Substitutions in an antibody Fv against Preprotein translocase G

The target is Preprotein translocase G from Aeromonas: MTITEQCIALAHHFRLGLHVESALLLPSVVEQALQALPPEQHRDAVTIVSALLACQERHDWLGLADWLAVEFATLLATLNNCSE

The starting Fv, with VH and VL each numbered sequentially: VH: EVQLLESGGGLVQPGGSLRLSCAASGFTFSSYAMSWVRQAPGKGLEWVSSISDDGSYTYYADSVKGRFTISRDNSKNTLYLQMNSLRAEDTAVYYCARDSSNDYGYNYAMDVWGQGTTVTVSS VL: QAVLTQPASLSASPGASASLTCTLRSGYIVEILTIYWYQQKPGSPPQYLLRYSVLTPKQQGSGVPSRFSGSKDASANAGILLISGLQSEDEADYYCMISDGSTAVFGGGTKLTVL

Structure prediction before any mutation:
Amino acid sequence: MTITEQCIALAHHFRLGLHVESALLLPSVVEQALQALPPEQHRDAVTIVSALLACQERHDWLGLADWLAVEFATLLATLNNCSE
Amino acid sequence: EVQLLESGGGLVQPGGSLRLSCAASGFTFSSYAMSWVRQAPGKGLEWVSSISDDGSYTYYADSVKGRFTISRDNSKNTLYLQMNSLRAEDTAVYYCARDSSNDYGYNYAMDVWGQGTTVTVSS
Amino acid sequence: QAVLTQPASLSASPGASASLTCTLRSGYIVEILTIYWYQQKPGSPPQYLLRYSVLTPKQQGSGVPSRFSGSKDASANAGILLISGLQSEDEADYYCMISDGSTAVFGGGTKLTVL
């Protein structure tokens, strides 16, 4: 499963209402996704991580899922070197 | 208790091949991504290759891509590095390292290291 | 251009603190990166010390004393390994590491001398 697919899968778990279990996995998934990004994408990644943390703080789990599945997954999909 | 033991190093001529092995014990090998890291004499650490816990994903440093192949046999708790078209600059101690376990298999923590096996590429 | 730059050497007295820096190349942003730290003594393999990440700020390696800690200096774009209460056994080479895409990159290492 690619890093992009992992972000989408975690977003699906958030949308299913599995908030506690999903929040425990969030740091690990986000950290690994960030490690896959080349430096050209780091500024966009800062925006995404800030948004994810804001959603988590206000318990906006559907917003968090959208940032994972749409914004982060889109950023990861533009990689020349995504999981080969 | 957790141990990694490399073997298969030796003296080889340029253009030759070697296969390194890393025997793992004391942990659930199939739950961990694994890496090879090398260190040339008197130099720093250089990452060589990594493989996911189930072997589905492999990654290589540009310096070895196309010449080296990482693999694993989870039934034997063993990591491999097939090294082809060896060059003098491949001379190093090669370390096997365990990445930290996680659900997604891509983590370069390298939290357990073996003792290393020495590869010398010389005419 | 090196991705990670570490000073080649650093000296400090027993009982003092040492601050080891790992500076990222322009274009990398330390705030979103996980910085891994390793210790290597002569004739021995490297040993994992800790990591300092964006969401889980610190994760200590097995058996690593709490006097080892990590941080980041955003203004210098650098990861920092702090070793407090220096002991003679802390004399070693120290390496930082990050993931760069699907690859890993080590710094050149710092030799710490405890005098």
């Amino acid at each position: 499963m690619t890093i992009t697919e992992q972000c989408i899968a975690l977003a699906h778990h958030f949308r299913l209402g599995l908030h506690v279990e999903s929040a425990l996995l969030l740091p690990s998934v986000v950290e690994q996704a960030l490690q896959a990004l080349p430096p050209e994408q780091h500024r966009d990644a800062v925006t995404i991580v800030s948004a994810l943390l804001a959603c988590q703080e206000r318990h906006d789990w559907l917003g968090l899922a959208d940032w994972l599945a749409v914004e982060f997954a889109t950023l990861l999909a533009t990689l020349n070197n995504c999981s080969e | 208790e957790v141990q990694l033991l490399e073997s298969g190093g030796g003296l080889v001529q340029p253009g030759g091949s070697l296969r390194l092995s890393c025997a793992a014990s004391g942990f659930t090998f199939s739950s961990y991504a694994m890496s090879w890291v090398r260190q040339a004499p008197g130099k720093g650490l250089e990452w060589v290759s990594s493989i996911s816990d189930d072997g589905s994903y492999t990654y290589y440093a540009d310096s070895v891509k196309g010449r080296f192949t990482i693999s694993r046999d989870n039934s034997k708790n063993t990591l491999y590095l097939q090294m082809n078209s060896l060059r003098a600059e491949d001379t190093a101690v090669y370390y096997c390292a365990r990445d930290s376990s996680n659900d997604y298999g891509y983590n370069y923590a390298m939290d357990v290291w073996g003792q290393g096996t020495t590869v010398t590429v010389s005419s | 251009q090196a991705v990670l730059t570490q000073p080649a050497s650093l000296s400090a007295s027993p009982g003092a603190s040492a601050s080891l820096t790992c500076t990222l190349r322009s274009g990398y942003i330390v705030e979103i990166l996980t910085i891994y730290w390793y210790q290597q003594k002569p004739g021995s393999p490297p040993q994992y010390l800790l990591r300092y990440s964006v969401l889980t700020p610190k994760q200590q390696g097995s058996g690593v004393p709490s006097r080892f800690s990590g941080s980041k200096d955003a203004s210098a774009n650098a990861g920092i390994l702090l070793i407090s209460g220096l002991q003679s056994e802390d004399e070693a080479d120290y390496y930082c590491m990050i993931s760069d895409g699907s690859t890993a990159v080590f710094g050149g290492g710092t030799k710490l001398t405890v005098l």

All structures and outcomes here are computed predictions of the interface, not measurements.

Design 1 makes VL I32R in CDR-L1. The starting Fv has no reliable pose, so the contacts of I32 are unknown. The substitution is flagged as probably binding more loosely than the start. The variant cannot be placed reliably either, so contacts offer no explanation. The start remains the working design.

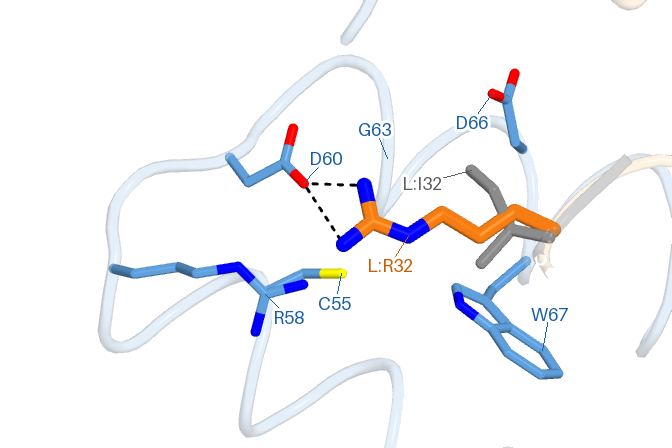
VL I32R near target R58, D60 and W67, with the old binder laid onto the new pose, the old side chain gray, the new one orange and target residues blue. Each close-up shows one of several predicted models, with close polar atoms joined by dashes; some don't hold up in repeat predictions, and the text doesn't count them.

Design 2 combines VL E31W in CDR-L1 with VL G101N in CDR-L3, neither old residue having assignable contacts. Following these substitutions, the complex shows greatly improved predicted binding, and this becomes the working design. A defined pose appears. VL W31 rests on target V46, V49 and L53, while VL N101 lies against target P38 and forms a backbone-to-backbone hydrogen bond with L37. An indole plausibly suits that hydrophobic helix face better than a carboxylate, but the pair shares the credit.

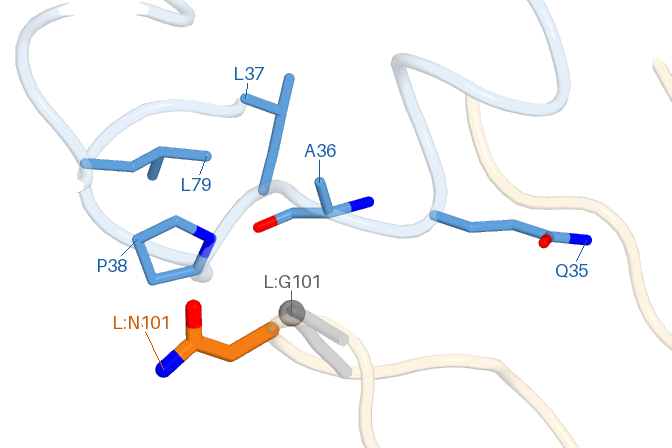
VL G101N with target Q35, A36, L37 and P38.

Design 3 pairs VH G105S in CDR-H3 with VL Y28K in CDR-L1. The glycine has no lasting target contact, and the tyrosine sits against target P39 and H42. For binding, the pair is predicted to be detrimental, and it is dropped. VH S105 makes no lasting contact either, and VL K28 still reaches P39 and H42. Elsewhere, VL I32 gains target V49, but VL Y36 and S99 lose their hydrogen bonds to target Q35, and VL N101 leaves P38. Those losses may account for the result.

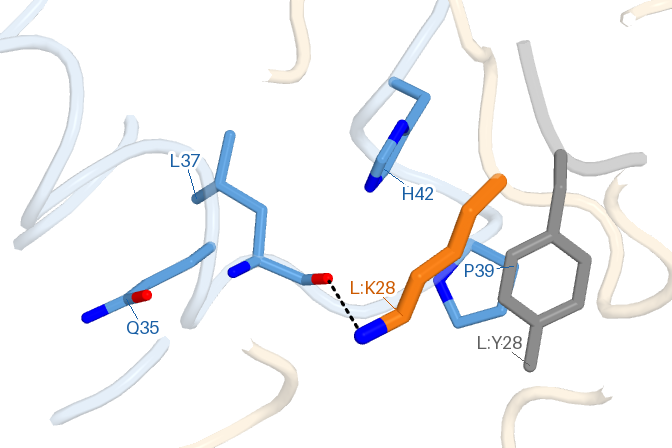
VL Y28K with target Q35, L37, P39 and H42.

Design 4 makes VL S99I in CDR-L3, where the serine touches target Q35 and hydrogen-bonds to its backbone. Carrying S99I, the binder is expected to attach more firmly, and the substitution joins the working design. The isoleucine gives up that bond but stays against Q35. VL Y36 gains a hydrogen bond to target E31, and the VL N101 backbone now pairs with that of Q35. The larger, branched side chain may seat the neighbouring loops better against this helix.

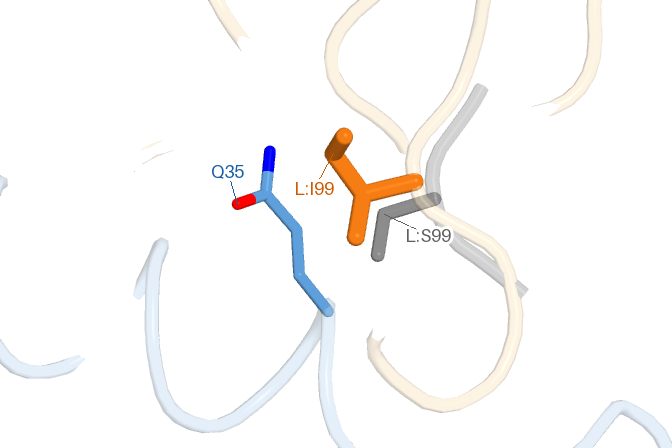
VL S99I with target Q35.

Design 5 makes VL W31I and N101S. The tryptophan covers target V46, V49 and L53, and the asparagine touches target P38 while bonding through its backbone to Q35. The pair is flagged as probably indistinguishable in binding from the working design, which stays. VL I31 has no persistent contact, and VL S101 keeps the backbone bond but leaves P38. The contacts do not explain why the lost packing costs so little.

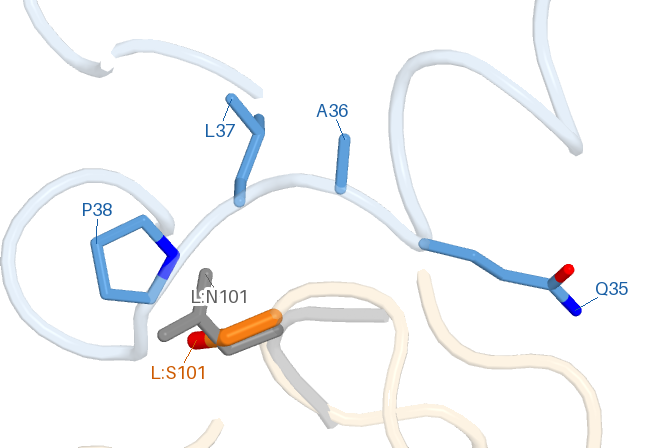
VL N101S with target Q35, A36, L37 and P38.

Design 6 makes VL W31N and I32L. Beside the tryptophan's patch of target V46, V49 and L53, the isoleucine nestles among target L34, H42, A45 and V46. Following these substitutions, modelled binding is severely impaired, and neither is kept. No reliable pose remains. A small polar residue facing a hydrophobic patch could be responsible, as could leucine's different branching.

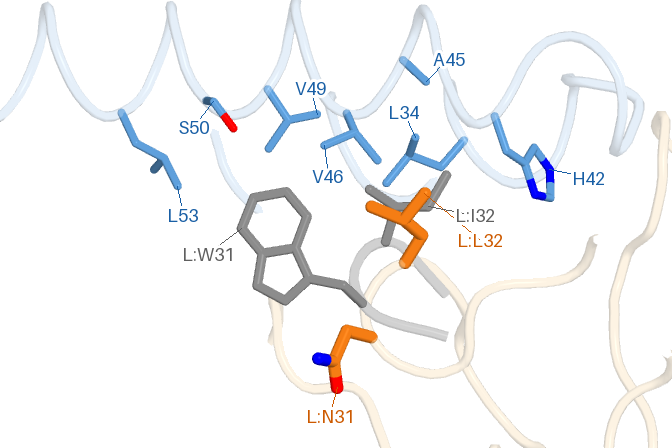
VL I32L and W31N with target L34, H42, A45, V46, V49 and L53.

Design 7 makes VL Y28L alone, replacing the ring that meets target P39 and H42. For binding, it is predicted to be strongly detrimental, and the tyrosine stays. VL L28 reaches only P39. The VL I29 backbone loses its hydrogen bond to H42, and VL Y36 loses its bond to target E31, although VL S53 picks up a bond to E31 and VL D100 touches P39. The tyrosine probably helps hold CDR-L1 in register against the histidine.

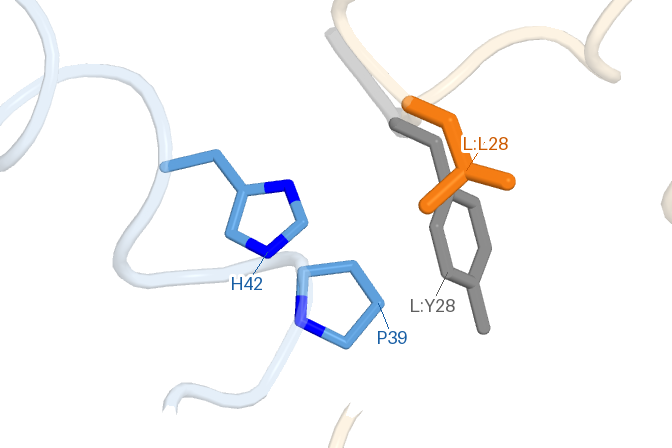
VL Y28L with target P39 and H42.

Design 8 combines VL Y28F with VL T56D in CDR-L2. The tyrosine contacts target P39 and H42, and the threonine contacts target P27. Carrying both substitutions, the binder is expected to attach far less firmly, and they are set aside. The pose shifts, and neither new residue holds a contact. The missing tyrosine hydroxyl or a charge beside the nonpolar proline could each contribute.

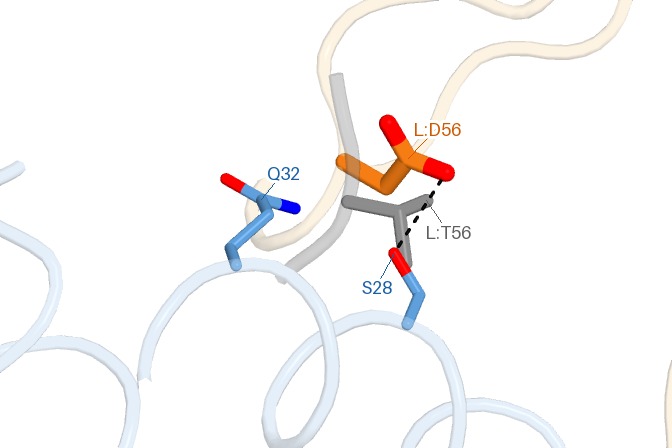
VL T56D with target S28 and Q32, the old binder laid onto the new pose.

Design 9 makes VL Y28T and N101L, replacing the tyrosine on target P39 and H42 and the asparagine on target Q35 and P38. The pair is flagged as probably binding far more loosely than the working design, which stands. The binder can no longer be placed with confidence. Losing the tyrosine is a plausible cause given design 7, though the leucine cannot be cleared.

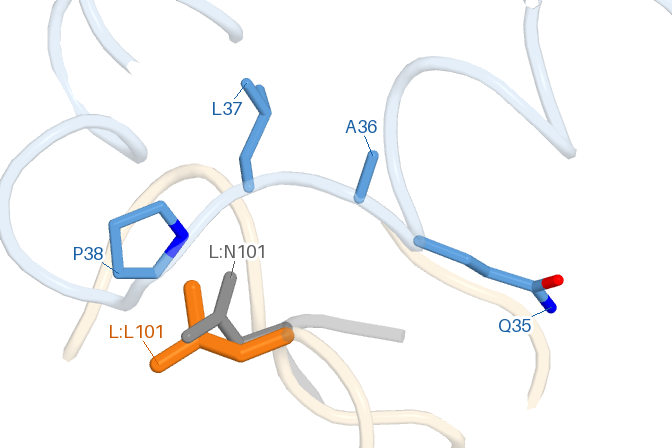
VL N101L with target Q35, A36, L37 and P38, the variant laid onto the earlier design's pose.

Design 10 pairs VL Y28F with VL T34F, both in CDR-L1. The tyrosine meets target P39 and H42, and the threonine lies against target E31. Following these substitutions, the complex shows heavily impaired predicted binding, and the pair is dropped. The binder takes a different pose, with VL F28 lacking any stable contact and VL F34 on target S50, L53 and E57. A ring may be too bulky for the threonine's site, but Y28F also features in the poor result of design 8.

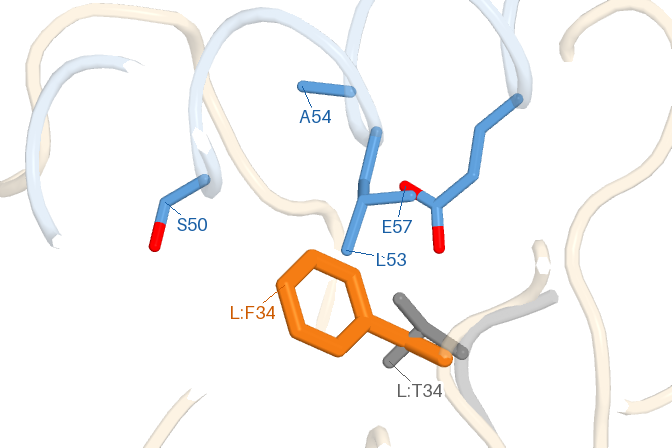
VL T34F with target S50, L53, A54 and E57, the old binder laid onto the new pose.

Design 11 makes VL S53R in CDR-L2 and VL I99L. The serine only grazes target E31, and the isoleucine rests on target Q35. For binding, the pair is computed to be strongly detrimental, and it is not carried forward. There is no dependable pose to inspect. Arginine could in principle pair with E31, but it may crowd the site, or leucine may fit Q35 poorly.

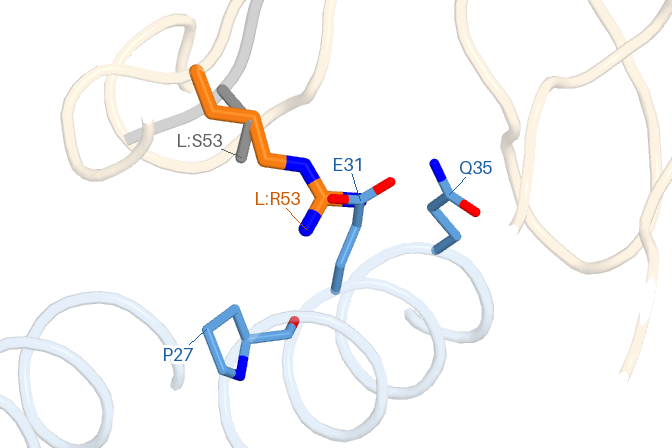
VL S53R with target P27, E31 and Q35, the variant laid onto the earlier design's pose.

Design 12 makes VL W31K alone, removing the indole from target V46, V49 and L53. Carrying W31K, the binder is expected to attach less firmly, so the tryptophan stays. The lysine only brushes target V46 and S50. Since design 5 tolerates isoleucine despite lost packing, the cost here probably comes partly from placing a charge by a hydrophobic surface.

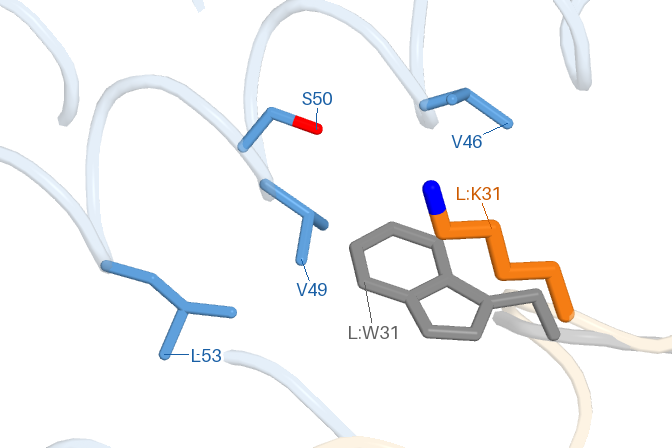
VL W31K with target V46, V49, S50 and L53.

Design 13 combines VH N107T in CDR-H3 with VL N101A. VH N107 lightly touches target E31 and Q35, while VL N101 contacts target P38 and bonds to the Q35 backbone. The pair is flagged as probably binding more tightly, and it enters the working design. VH T107 skims target S28, E31 and Q32. VL A101 keeps both the backbone bond and the P38 contact, so neither needs an amide side chain. These small contact changes do not explain the gain or show which substitution supplies it.

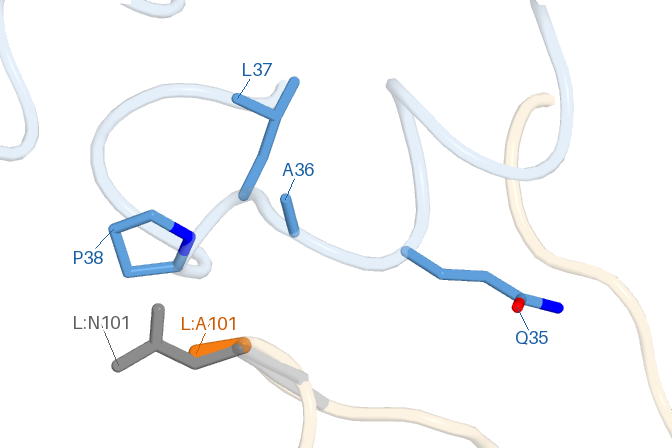
VL N101A with target Q35, A36, L37 and P38.

Design 14 makes VL I29N in CDR-L1 and VL L55V in CDR-L2. The isoleucine lies along target H42, R43 and V46, its backbone bonded to H42, and the leucine spans target P27, V30 and L53. Following these substitutions, predicted binding is impaired, and both are dropped. VL N29 keeps only its H42 contacts, VL V55 no longer reaches L53, and VL V54 leaves target V49. Thinner hydrophobic packing is the likely cost.

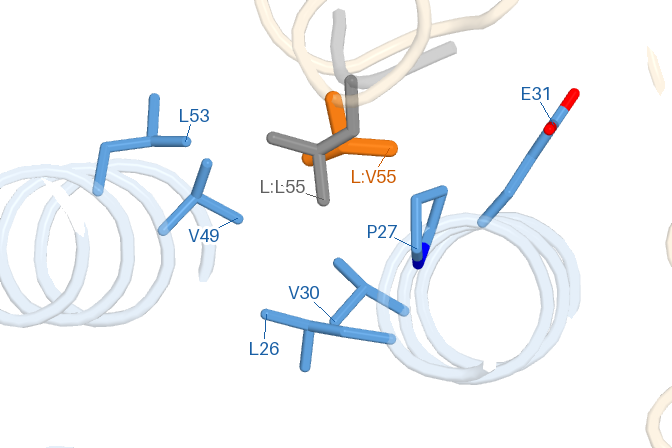
VL L55V with target P27, V30, V49 and L53.

Design 15 makes VL Y28R and Y36R in CDR-L1. The first tyrosine meets target P39 and H42, and the second hydrogen-bonds to target E31 and Q35. For binding, the pair is predicted to be detrimental, and the working design holds. VL R28 retains P39 and H42, and VL R36 forms a salt bridge with E31 while bonding to Q35, but VL V54 loses target V49. The salt bridge may not repay that loss and the cost of desolvating the arginines.

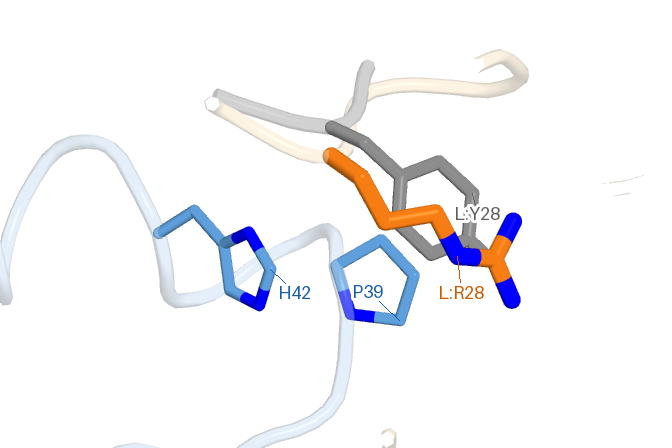
VL Y28R with target P39 and H42.

Design 16 makes VL Y36F and S53N. The tyrosine bonds to target E31 and Q35, and the serine sits at the edge of E31. Carrying both substitutions, the binder is expected to attach with about equal firmness, and the working design is unchanged. VL F36 only grazes its former partners, while VL N53 hydrogen-bonds to E31. Target V49 exchanges its contact with VL V54 for one with VL I32. The new bond may offset the missing hydroxyl.

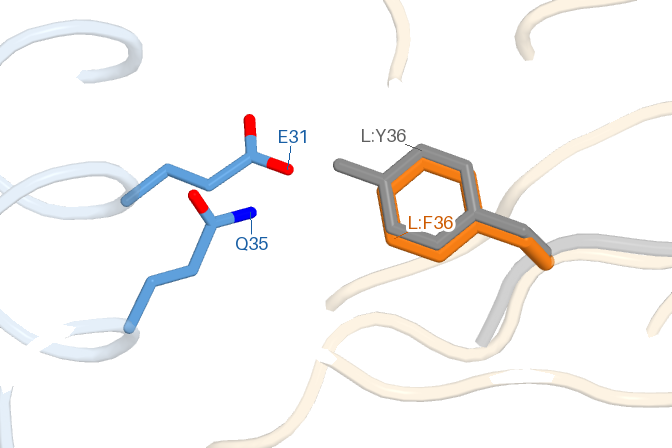
VL Y36F with target E31 and Q35.

The best of the series is design 13, which carries VL E31W, S99I and G101A and VH N107T relative to the start. It has a confidently modelled interface and is predicted to bind far better than the starting Fv.

Its sequence is: VH: EVQLLESGGGLVQPGGSLRLSCAASGFTFSSYAMSWVRQAPGKGLEWVSSISDDGSYTYYADSVKGRFTISRDNSKNTLYLQMNSLRAEDTAVYYCARDSSNDYGYTYAMDVWGQGTTVTVSS VL: QAVLTQPASLSASPGASASLTCTLRSGYIVWILTIYWYQQKPGSPPQYLLRYSVLTPKQQGSGVPSRFSGSKDASANAGILLISGLQSEDEADYYCMIIDASTAVFGGGTKLTVL

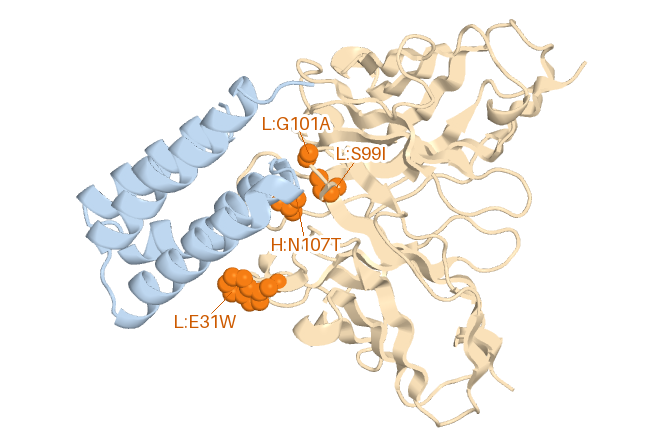
The whole final complex, with the target pale blue, the binder pale orange and the side chains that differ from the start as orange spheres.

The predictions favor an interface carried mostly by VL, with VH adding Y104 against target L25. The target's nonpolar helix surfaces suit hydrophobic side chains with enough reach: VL I29 and I32 around target H42 and V46, VL W31 over V46, V49 and L53, VL V54 on V49, and VL L55 across P27, V30 and L53. Tyrosine is favored at VL 28, against target P39 and H42. Every design replacing it fares worse, though only leucine is tested alone.

Around target E31 and Q35, the predictions favor polar partners. VL T34 and Y36 supply hydrogen bonds and framework VL R51 a salt bridge to E31, with VL F36 plus N53 a comparable alternative. In CDR-L3, isoleucine is preferred to serine at VL 99, and alanine suffices at VL 101, whose backbone joins that of VL S102 in bonding to the Q35 backbone.

The predictions argue against lysine at VL 31 and arginine at VL 32. More tentatively, since the evidence comes from paired substitutions, they also disfavor making the hydrophobic contacts shorter or polar, placing aspartate at VL 56, and adding bulk or further arginines near target E31.